The binder covers a patch of strands and loops on a Peptidase A2 domain-containing protein from Solanum, where hydrophobic side chains lie among polar and charged ones. It is a helical minibinder of 89 residues.

Target sequence: MINQVVRGHRISFGDEELPFEGRMHNKALHVTLMCRDKIINRVLIDDGSDLNICPLSTLRQLKFDLGKLQQNQVNVRAFDGVQRDTLGAVNLDVQIGPAEFKVEFQVLDINTSYNLLLGRPFIHMAGAVPSTLHQLMKFVWKDQELVIYVEGSHSNGYAPIIDNISRGCDFYTVELVNATGDDLASPPMHTYAR

Starting binder: MEEFKNAAIRAIARVYERNKIKFTPERAKKVEEALRKIDEIIERGKREGKSKEDVISEITRVLAKGVFKNPFLDWELIMAYAKELRKLQ

Backbone model:
Amino acid sequence: MINQVVRGHRISFGDEELPFEGRMHNKALHVTLMCRDKIINRVLIDDGSDLNICPLSTLRQLKFDLGKLQQNQVNVRAFDGVQRDTLGAVNLDVQIGPAEFKVEFQVLDINTSYNLLLGRPFIHMAGAVPSTLHQLMKFVWKDQELVIYVEGSHSNGYAPIIDNISRGCDFYTVELVNATGDDLASPPMHTYAR
Amino acid sequence: MEEFKNAAIRAIARVYERNKIKFTPERAKKVEEALRKIDEIIERGKREGKSKEDVISEITRVLAKGVFKNPFLDWELIMAYAKELRKLQ
Repeated sequence: MINQVVRGHRISFGDEELPFEGRMHNKALHVTLMCRDKIINRVLIDDGSDLNICPLSTLRQLKFDLGKLQQNQVNVRAFDGVQRDTLGAVNLDVQIGPAEFKVEFQVLDINTSYNLLLGRPFIHMAGAVPSTLHQLMKFVWKDQELVIYVEGSHSNGYAPIIDNISRGCDFYTVELVNATGDDLASPPMHTYAR
Repeated sequence: MEEFKNAAIRAIARVYERNKIKFTPERAKKVEEALRKIDEIIERGKREGKSKEDVISEITRVLAKGVFKNPFLDWELIMAYAKELRKLQ
């Protein structure tokens, strides 16, 4: 059980919060958020990453003006060792549950299984405590503990649901096209980017 | 485009059911206001030739801020709407 005190609240995880599979799984932690009036699923939570990443395809679907990217000299290293320059940075306002955050993303022209990656800059700024084991993320918002569920993780609260009929782990709005690249369910590794 | 409105109705109903919310006259009025705005969005979308994606985004904005006036329930509604929309594919 992990405990973290945030504004007088203790964040903890119990065995009763484990997903159906119990501890017998190796699933990554994906959440759903809203950005620019679009619902974005398959947002990877990766505390091994020191950057937040927005694939170019996602930014295009958000209809963001690419001329407004903030140029930088951030180098990104994929887990396969390939080094890339970013296309720039963007600040996006995202909503996760009732909470709103301003998040800086590095923009890469990559094919991935995720639509966004939220790394340590987001996790630490939000005071979030993710648990891949429990398939949920917790943080304190306005003196309340928020529990952010993934698809199919709990019966007691609302959670995004991956319907077996949908044939996958994705839950998309009609406005978004999922990545179909070679990097299936393989989030950027902890050694990405500086 | 009526299917996008019907999906919103089903999503609203699901949030009421899951949270055991009583359907009071005040809440009925909020639902009616939201549905009226959705009708306007659909009519304008047809008249202006808007894409399905644009219509859905406008409906999502209405649902996010107008039905329950409770951030937790309004978020749950958005997630329920997304689920209902996926059934239309």

However plausible they seem, all structures and binding effects here are computed, not measured.

At the start, binder helix 4 lays Phe72, Trp75, Ile78 and Met79 against the patch, while helix 3 forms salt bridges with target Asp37 and Lys63. Each candidate mutates the incumbent, the best binder so far, and its mutations are kept only if it does better.

The first candidate carries F72N and R86H. Binder Phe72 rests on target Pro98, Trp141, Gln144 and Leu146, and binder Arg86 on target Phe171. Introducing the pair lowers predicted affinity. No reliable placement emerges; losing the aromatic ring is a possible cause, but either mutation could be responsible.

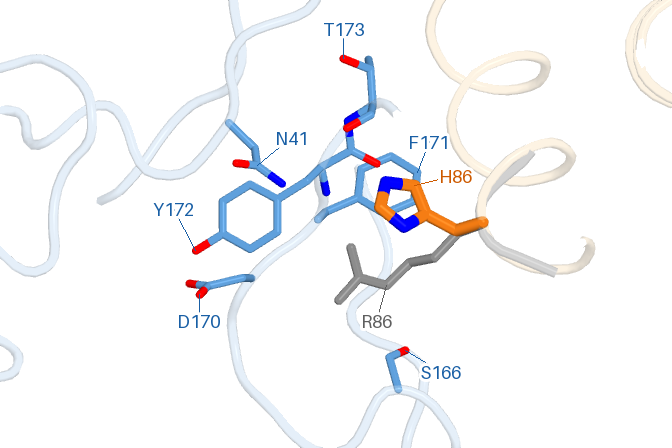
R86H overlaid on the earlier pose near target Asp170 and Phe171, with the old side chain gray, the new one orange and target residues blue. Each close-up shows one of several predicted models, with close polar atoms joined by dashes; some don't hold up in repeat predictions, and the text doesn't count them.

D74R reverses the charge of binder Asp74, a helix 4 residue with no lasting target contact. With it, the binder is predicted to hold the target more firmly, and D74R is kept. The binder shifts, but Arg74 finds no steady partner either, so its contacts do not explain the gain.

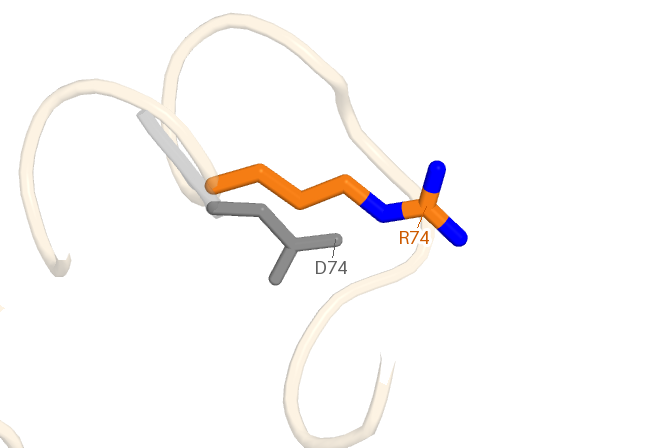
D74R, with the old binder overlaid on the new pose and no target residue close enough to draw.

R61K and F72K alter binder Arg61, against target Asp37, and binder Phe72, which now also reaches target Val174 and Leu176. Should the binder carry both, its affinity is expected to fall. Its Lys61 still meets target Asp37, while its Lys72 touches target Pro98 and hydrogen-bonds to Gln144. That bond probably cannot repay the lost hydrophobic packing.

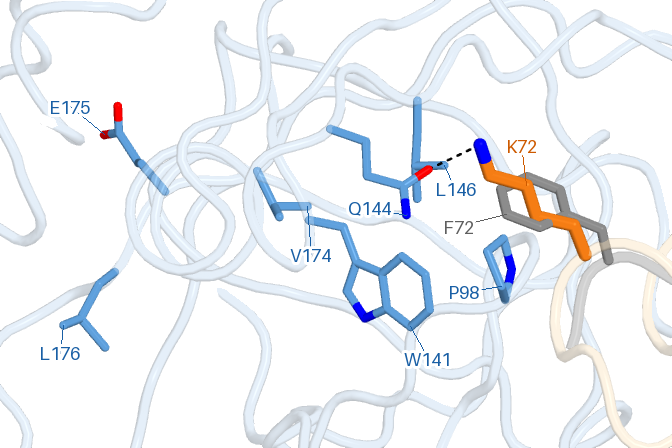
F72K beside target Pro98, Trp141, Gln144 and Leu146.

Next come N19F, W75F and M79K. Binder Asn19 grazes target Leu184, binder Trp75 covers target residues including Leu33, Gln95 and Gly97, and binder Met79 meets target Thr32, Ile39 and Tyr172. Grafting these onto the incumbent greatly loosens its modelled grip. The complex is uncertain, though a smaller ring and a charge amid the packing could both hurt.

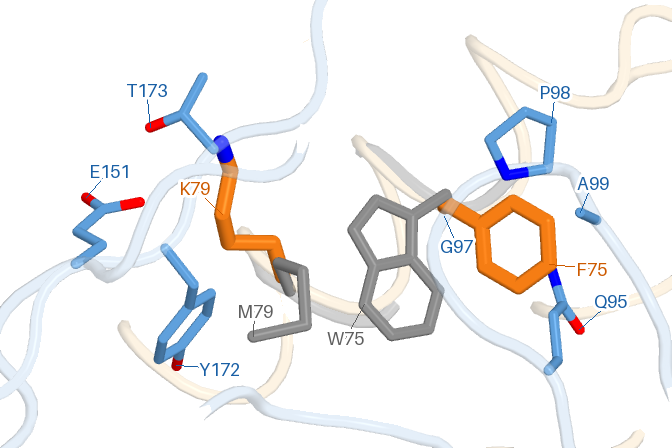
W75F and M79K overlaid on the earlier pose near target Gln95, Gly97 and Tyr172.

F72M, W75N and R86Y replace both interface aromatics along with binder Arg86, now hydrogen-bonded to target Ser153. Checked in silico, this looks like a large downgrade. The binder finds no convincing position, plausibly because both broad, flat packing surfaces are gone.

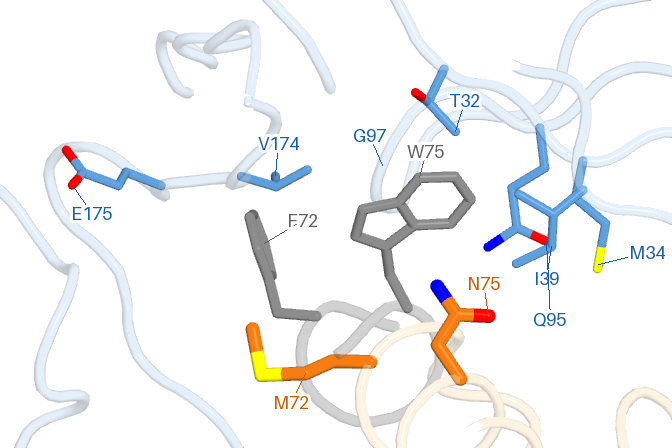
F72M and W75N overlaid on the earlier pose near target Met34, Gln95 and Gly97.

F4Y, A64N and I78P span three helices. Binder Phe4 has no steady target partner, binder Ala64 brushes target Met34, and binder Ile78 leans on target Met34 and Ile39. The modelled interface afterward is plausibly far more stable, and all three join the incumbent. Binder Asn64 and Pro78 both sit against target Met34, and the Asn64 amide hydrogen-bonds to target Gln95. In the shifted pose, binder Trp75 gains target Ile96, and binder Met79 trades target Thr32 for Met34. A closer fit around Met34 may explain the gain, though this candidate cannot apportion credit.

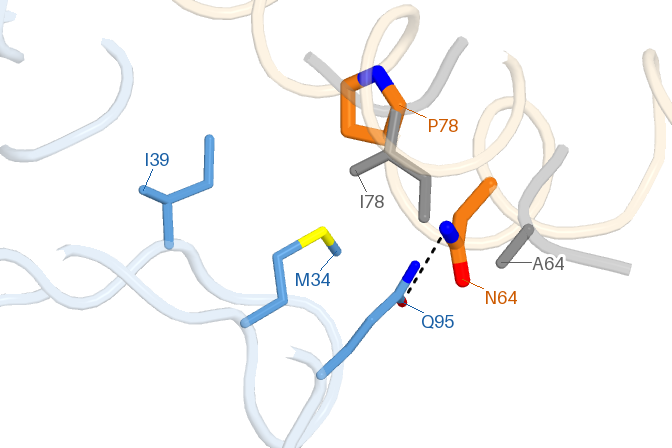
I78P and A64N with target Met34, Ile39 and Gln95.

A82M enlarges binder Ala82, which only skims target Ile39 from helix 4. Introducing it sharply lowers predicted affinity. There are no dependable new contacts to inspect, but the long side chain may not fit where alanine does. Light contact need not mean spare room.

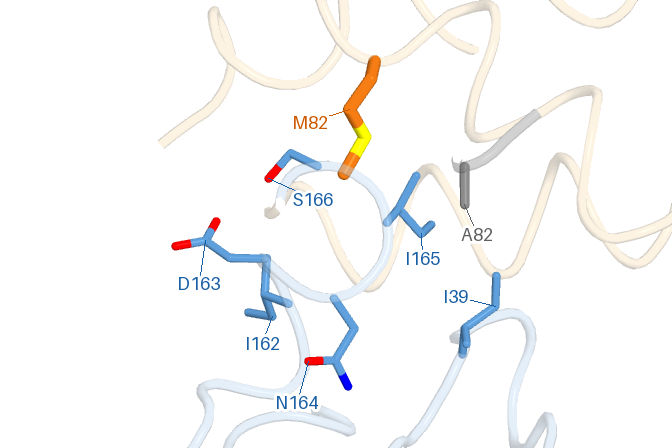
A82M overlaid on the earlier pose near target Ile39, Ile162 and Ile165.

P78I restores isoleucine in place of binder Pro78, which touches target Met34. With it, the binder is predicted to hold the target less firmly. Binder Ile78 reaches target Met34 and Ile39, yet binder Trp75 and Met79 both lose Met34, and Trp75 also loses target Ile96. This reversion isolates a benefit of proline. Although it often disrupts helices, here it may shape helix 4 so that its neighbors pack better.

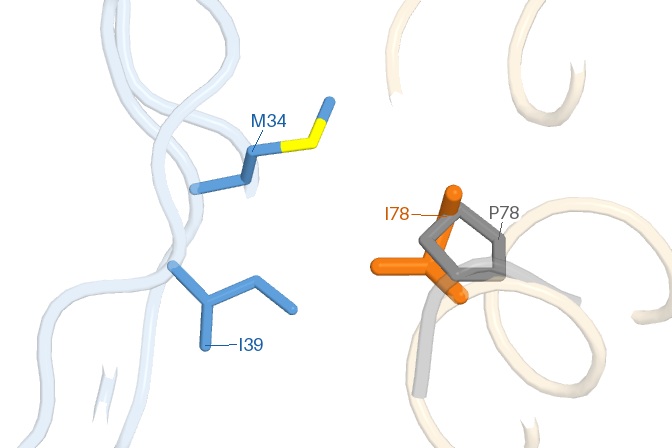
P78I by target Met34 and Ile39, with the old binder overlaid on the new pose.

R27E and T60V change binder Arg27, without a steady target contact on helix 2, and binder Thr60, grazing target Met34 and Asp37 from helix 3. Should the binder carry both, its affinity is expected to rise, so both are kept. The pose adjusts, and binder Val60 settles against target Asp37 while binder Glu27 stays unengaged. Swapping a hydroxyl for a methyl may improve packing, but a longer-range charge effect is also possible.

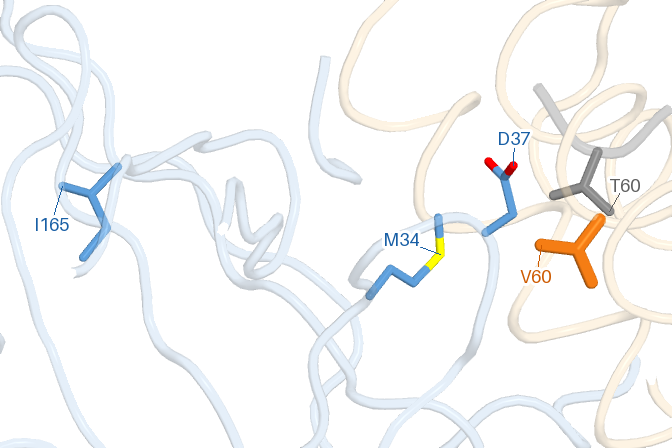
T60V with target Met34, Asp37 and Ile165.

F72Q and A82L replace binder Phe72, now among target Pro98, Trp141, Leu146 and Ala193, and binder Ala82, beside target Ile39. Grafting them onto the incumbent greatly loosens its predicted grip. Binder Gln72 retains only target Pro98, while binder Leu82 meets target Ile39 and Ile161. Lost ring packing and added bulk may both contribute.

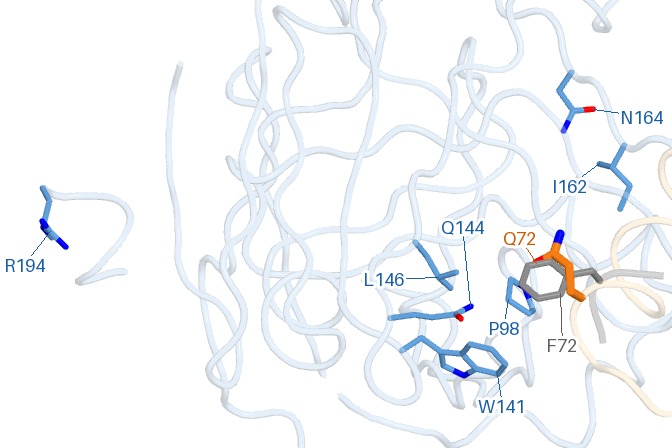
F72Q near target Pro98, Trp141 and Leu146.

R18P, F72Y and A82G revisit those two sites and add binder Arg18, which has no regular target partner. Checked in silico, the set looks like a large downgrade. No trustworthy pose results. Tyrosine's hydroxyl may fit poorly, and proline and glycine could destabilize helices 1 and 4.

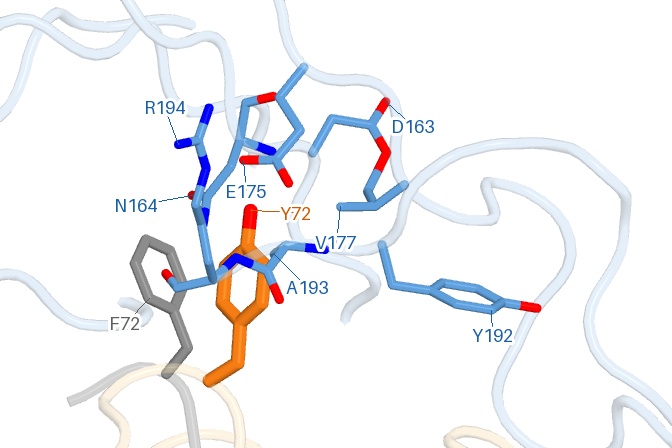
F72Y overlaid on the earlier pose near target Tyr192, Ala193 and Arg194.

F72W and W75F exchange the rings of binder Phe72, by target Trp141, and binder Trp75, spread over target Leu33, Met34, Gln95, Ile96 and Gly97. The modelled interface afterward is plausibly far less stable. Binder Trp72 keeps target Pro98 and Leu146, and binder Phe75 only target Gly97. A new salt bridge from binder Arg74 to target Glu100 does not compensate. Each site seems to prefer its own ring size.

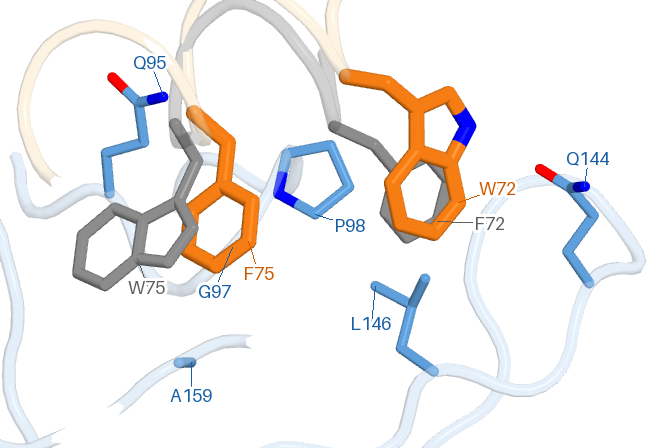
W75F and F72W near target Gln95, Gly97, Pro98 and Leu146, with the old binder overlaid on the new pose.

E53Y and F72D alter binder Glu53, lightly touching target Lys38, and binder Phe72 in its hydrophobic niche. Introducing them sharply lowers predicted affinity. The placement is unresolved, but burying a carboxylate beside target Trp141 and Leu146 would likely be costly.

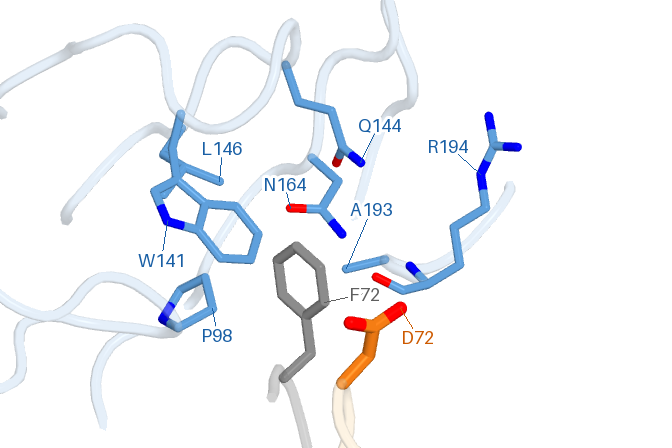
F72D overlaid on the earlier pose near target Pro98, Trp141 and Leu146.

K37E and F72W pair binder Lys37, which makes no steady target contact, with that same phenylalanine. With both, the binder is predicted to hold the target less firmly. Binder Glu37 remains free of the target, and binder Trp72 keeps target Pro98, Trp141 and Leu146 but loses Ala193. The setback is smaller than with the ring exchange, suggesting that W75F did harm there, although K37E clouds the comparison.

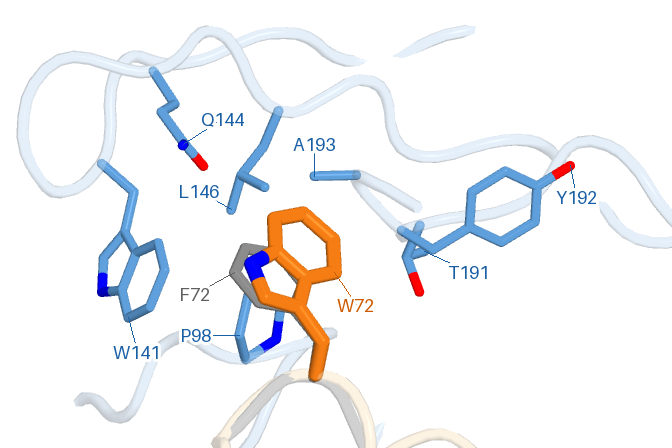
F72W near target Pro98, Trp141, Leu146 and Ala193, with the old binder overlaid on the new pose.

R14K, F72I and M79Y change the binder's unengaged Arg14, its Phe72 by target Trp141, and its Met79 on target Met34 and Ile39. Should the binder carry all three, its affinity is expected to fall steeply. Neither its Lys14 nor its Ile72 holds a target contact, and its Tyr79 trades target Met34 for Thr32. Binder Pro71 and Trp75 also lose contacts, suggesting that helix 4 is partly unseated.

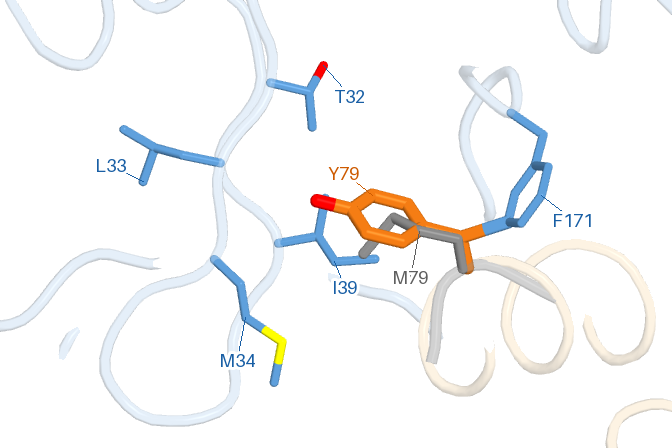
M79Y near target Thr32, Met34 and Ile39, with the old binder overlaid on the new pose.

F72V alone removes the ring lying against target Pro98, Trp141, Leu146 and Ala193. Grafting it onto the incumbent loosens its predicted grip. Binder Val72 touches only target Leu176, while binder Lys65 and Arg74 gain salt bridges to target Asp37 and Glu100, respectively. Hydrophobicity alone appears insufficient without phenylalanine's reach and shape.

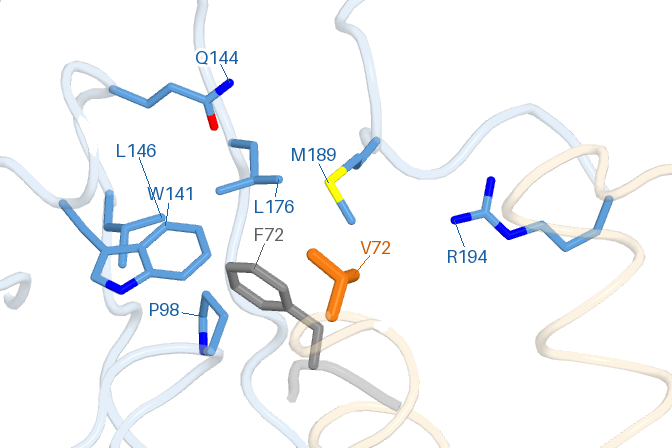
F72V with target Pro98, Trp141, Leu146 and Leu176.

The best design carries F4Y, R27E, T60V, A64N, D74R and I78P, and is predicted to bind far better than the start.

Final binder: MEEYKNAAIRAIARVYERNKIKFTPEEAKKVEEALRKIDEIIERGKREGKSKEDVISEIVRVLNKGVFKNPFLRWELPMAYAKELRKLQ

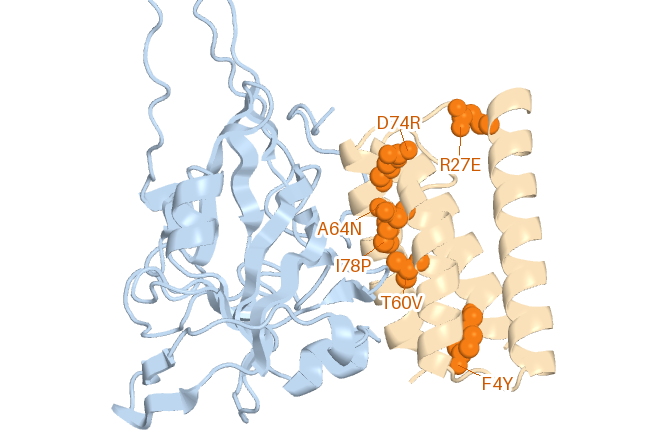
The whole final complex, with the target pale blue, the binder pale orange and side chains that differ from the start as orange spheres.

The predictions favor a binder anchored by two distinct aromatics on helix 4: phenylalanine at 72 against target Pro98, Trp141, Leu146 and Ala193, and tryptophan at 75 across target Leu33, Met34 and Gln95 through Gly97. Binder Pro71 adds packing beside the phenylalanine. Around target Met34, they favor proline at binder position 78, flexible methionine at 79 and, less certainly, asparagine at 64 bonding to target Gln95. On helix 3, binder Val60 and Arg61 rest on target Asp37 and binder Asp54 pairs with target Lys63, though none is tested alone.

The predictions argue against valine at 72, isoleucine at 78 and methionine at 82, where alanine is best left in place. Every other replacement tried at 72, 75, 79 or 82 also loses, although always alongside other mutations. Above all, they discourage trading well-fitted aromatic packing for new hydrogen bonds or salt bridges.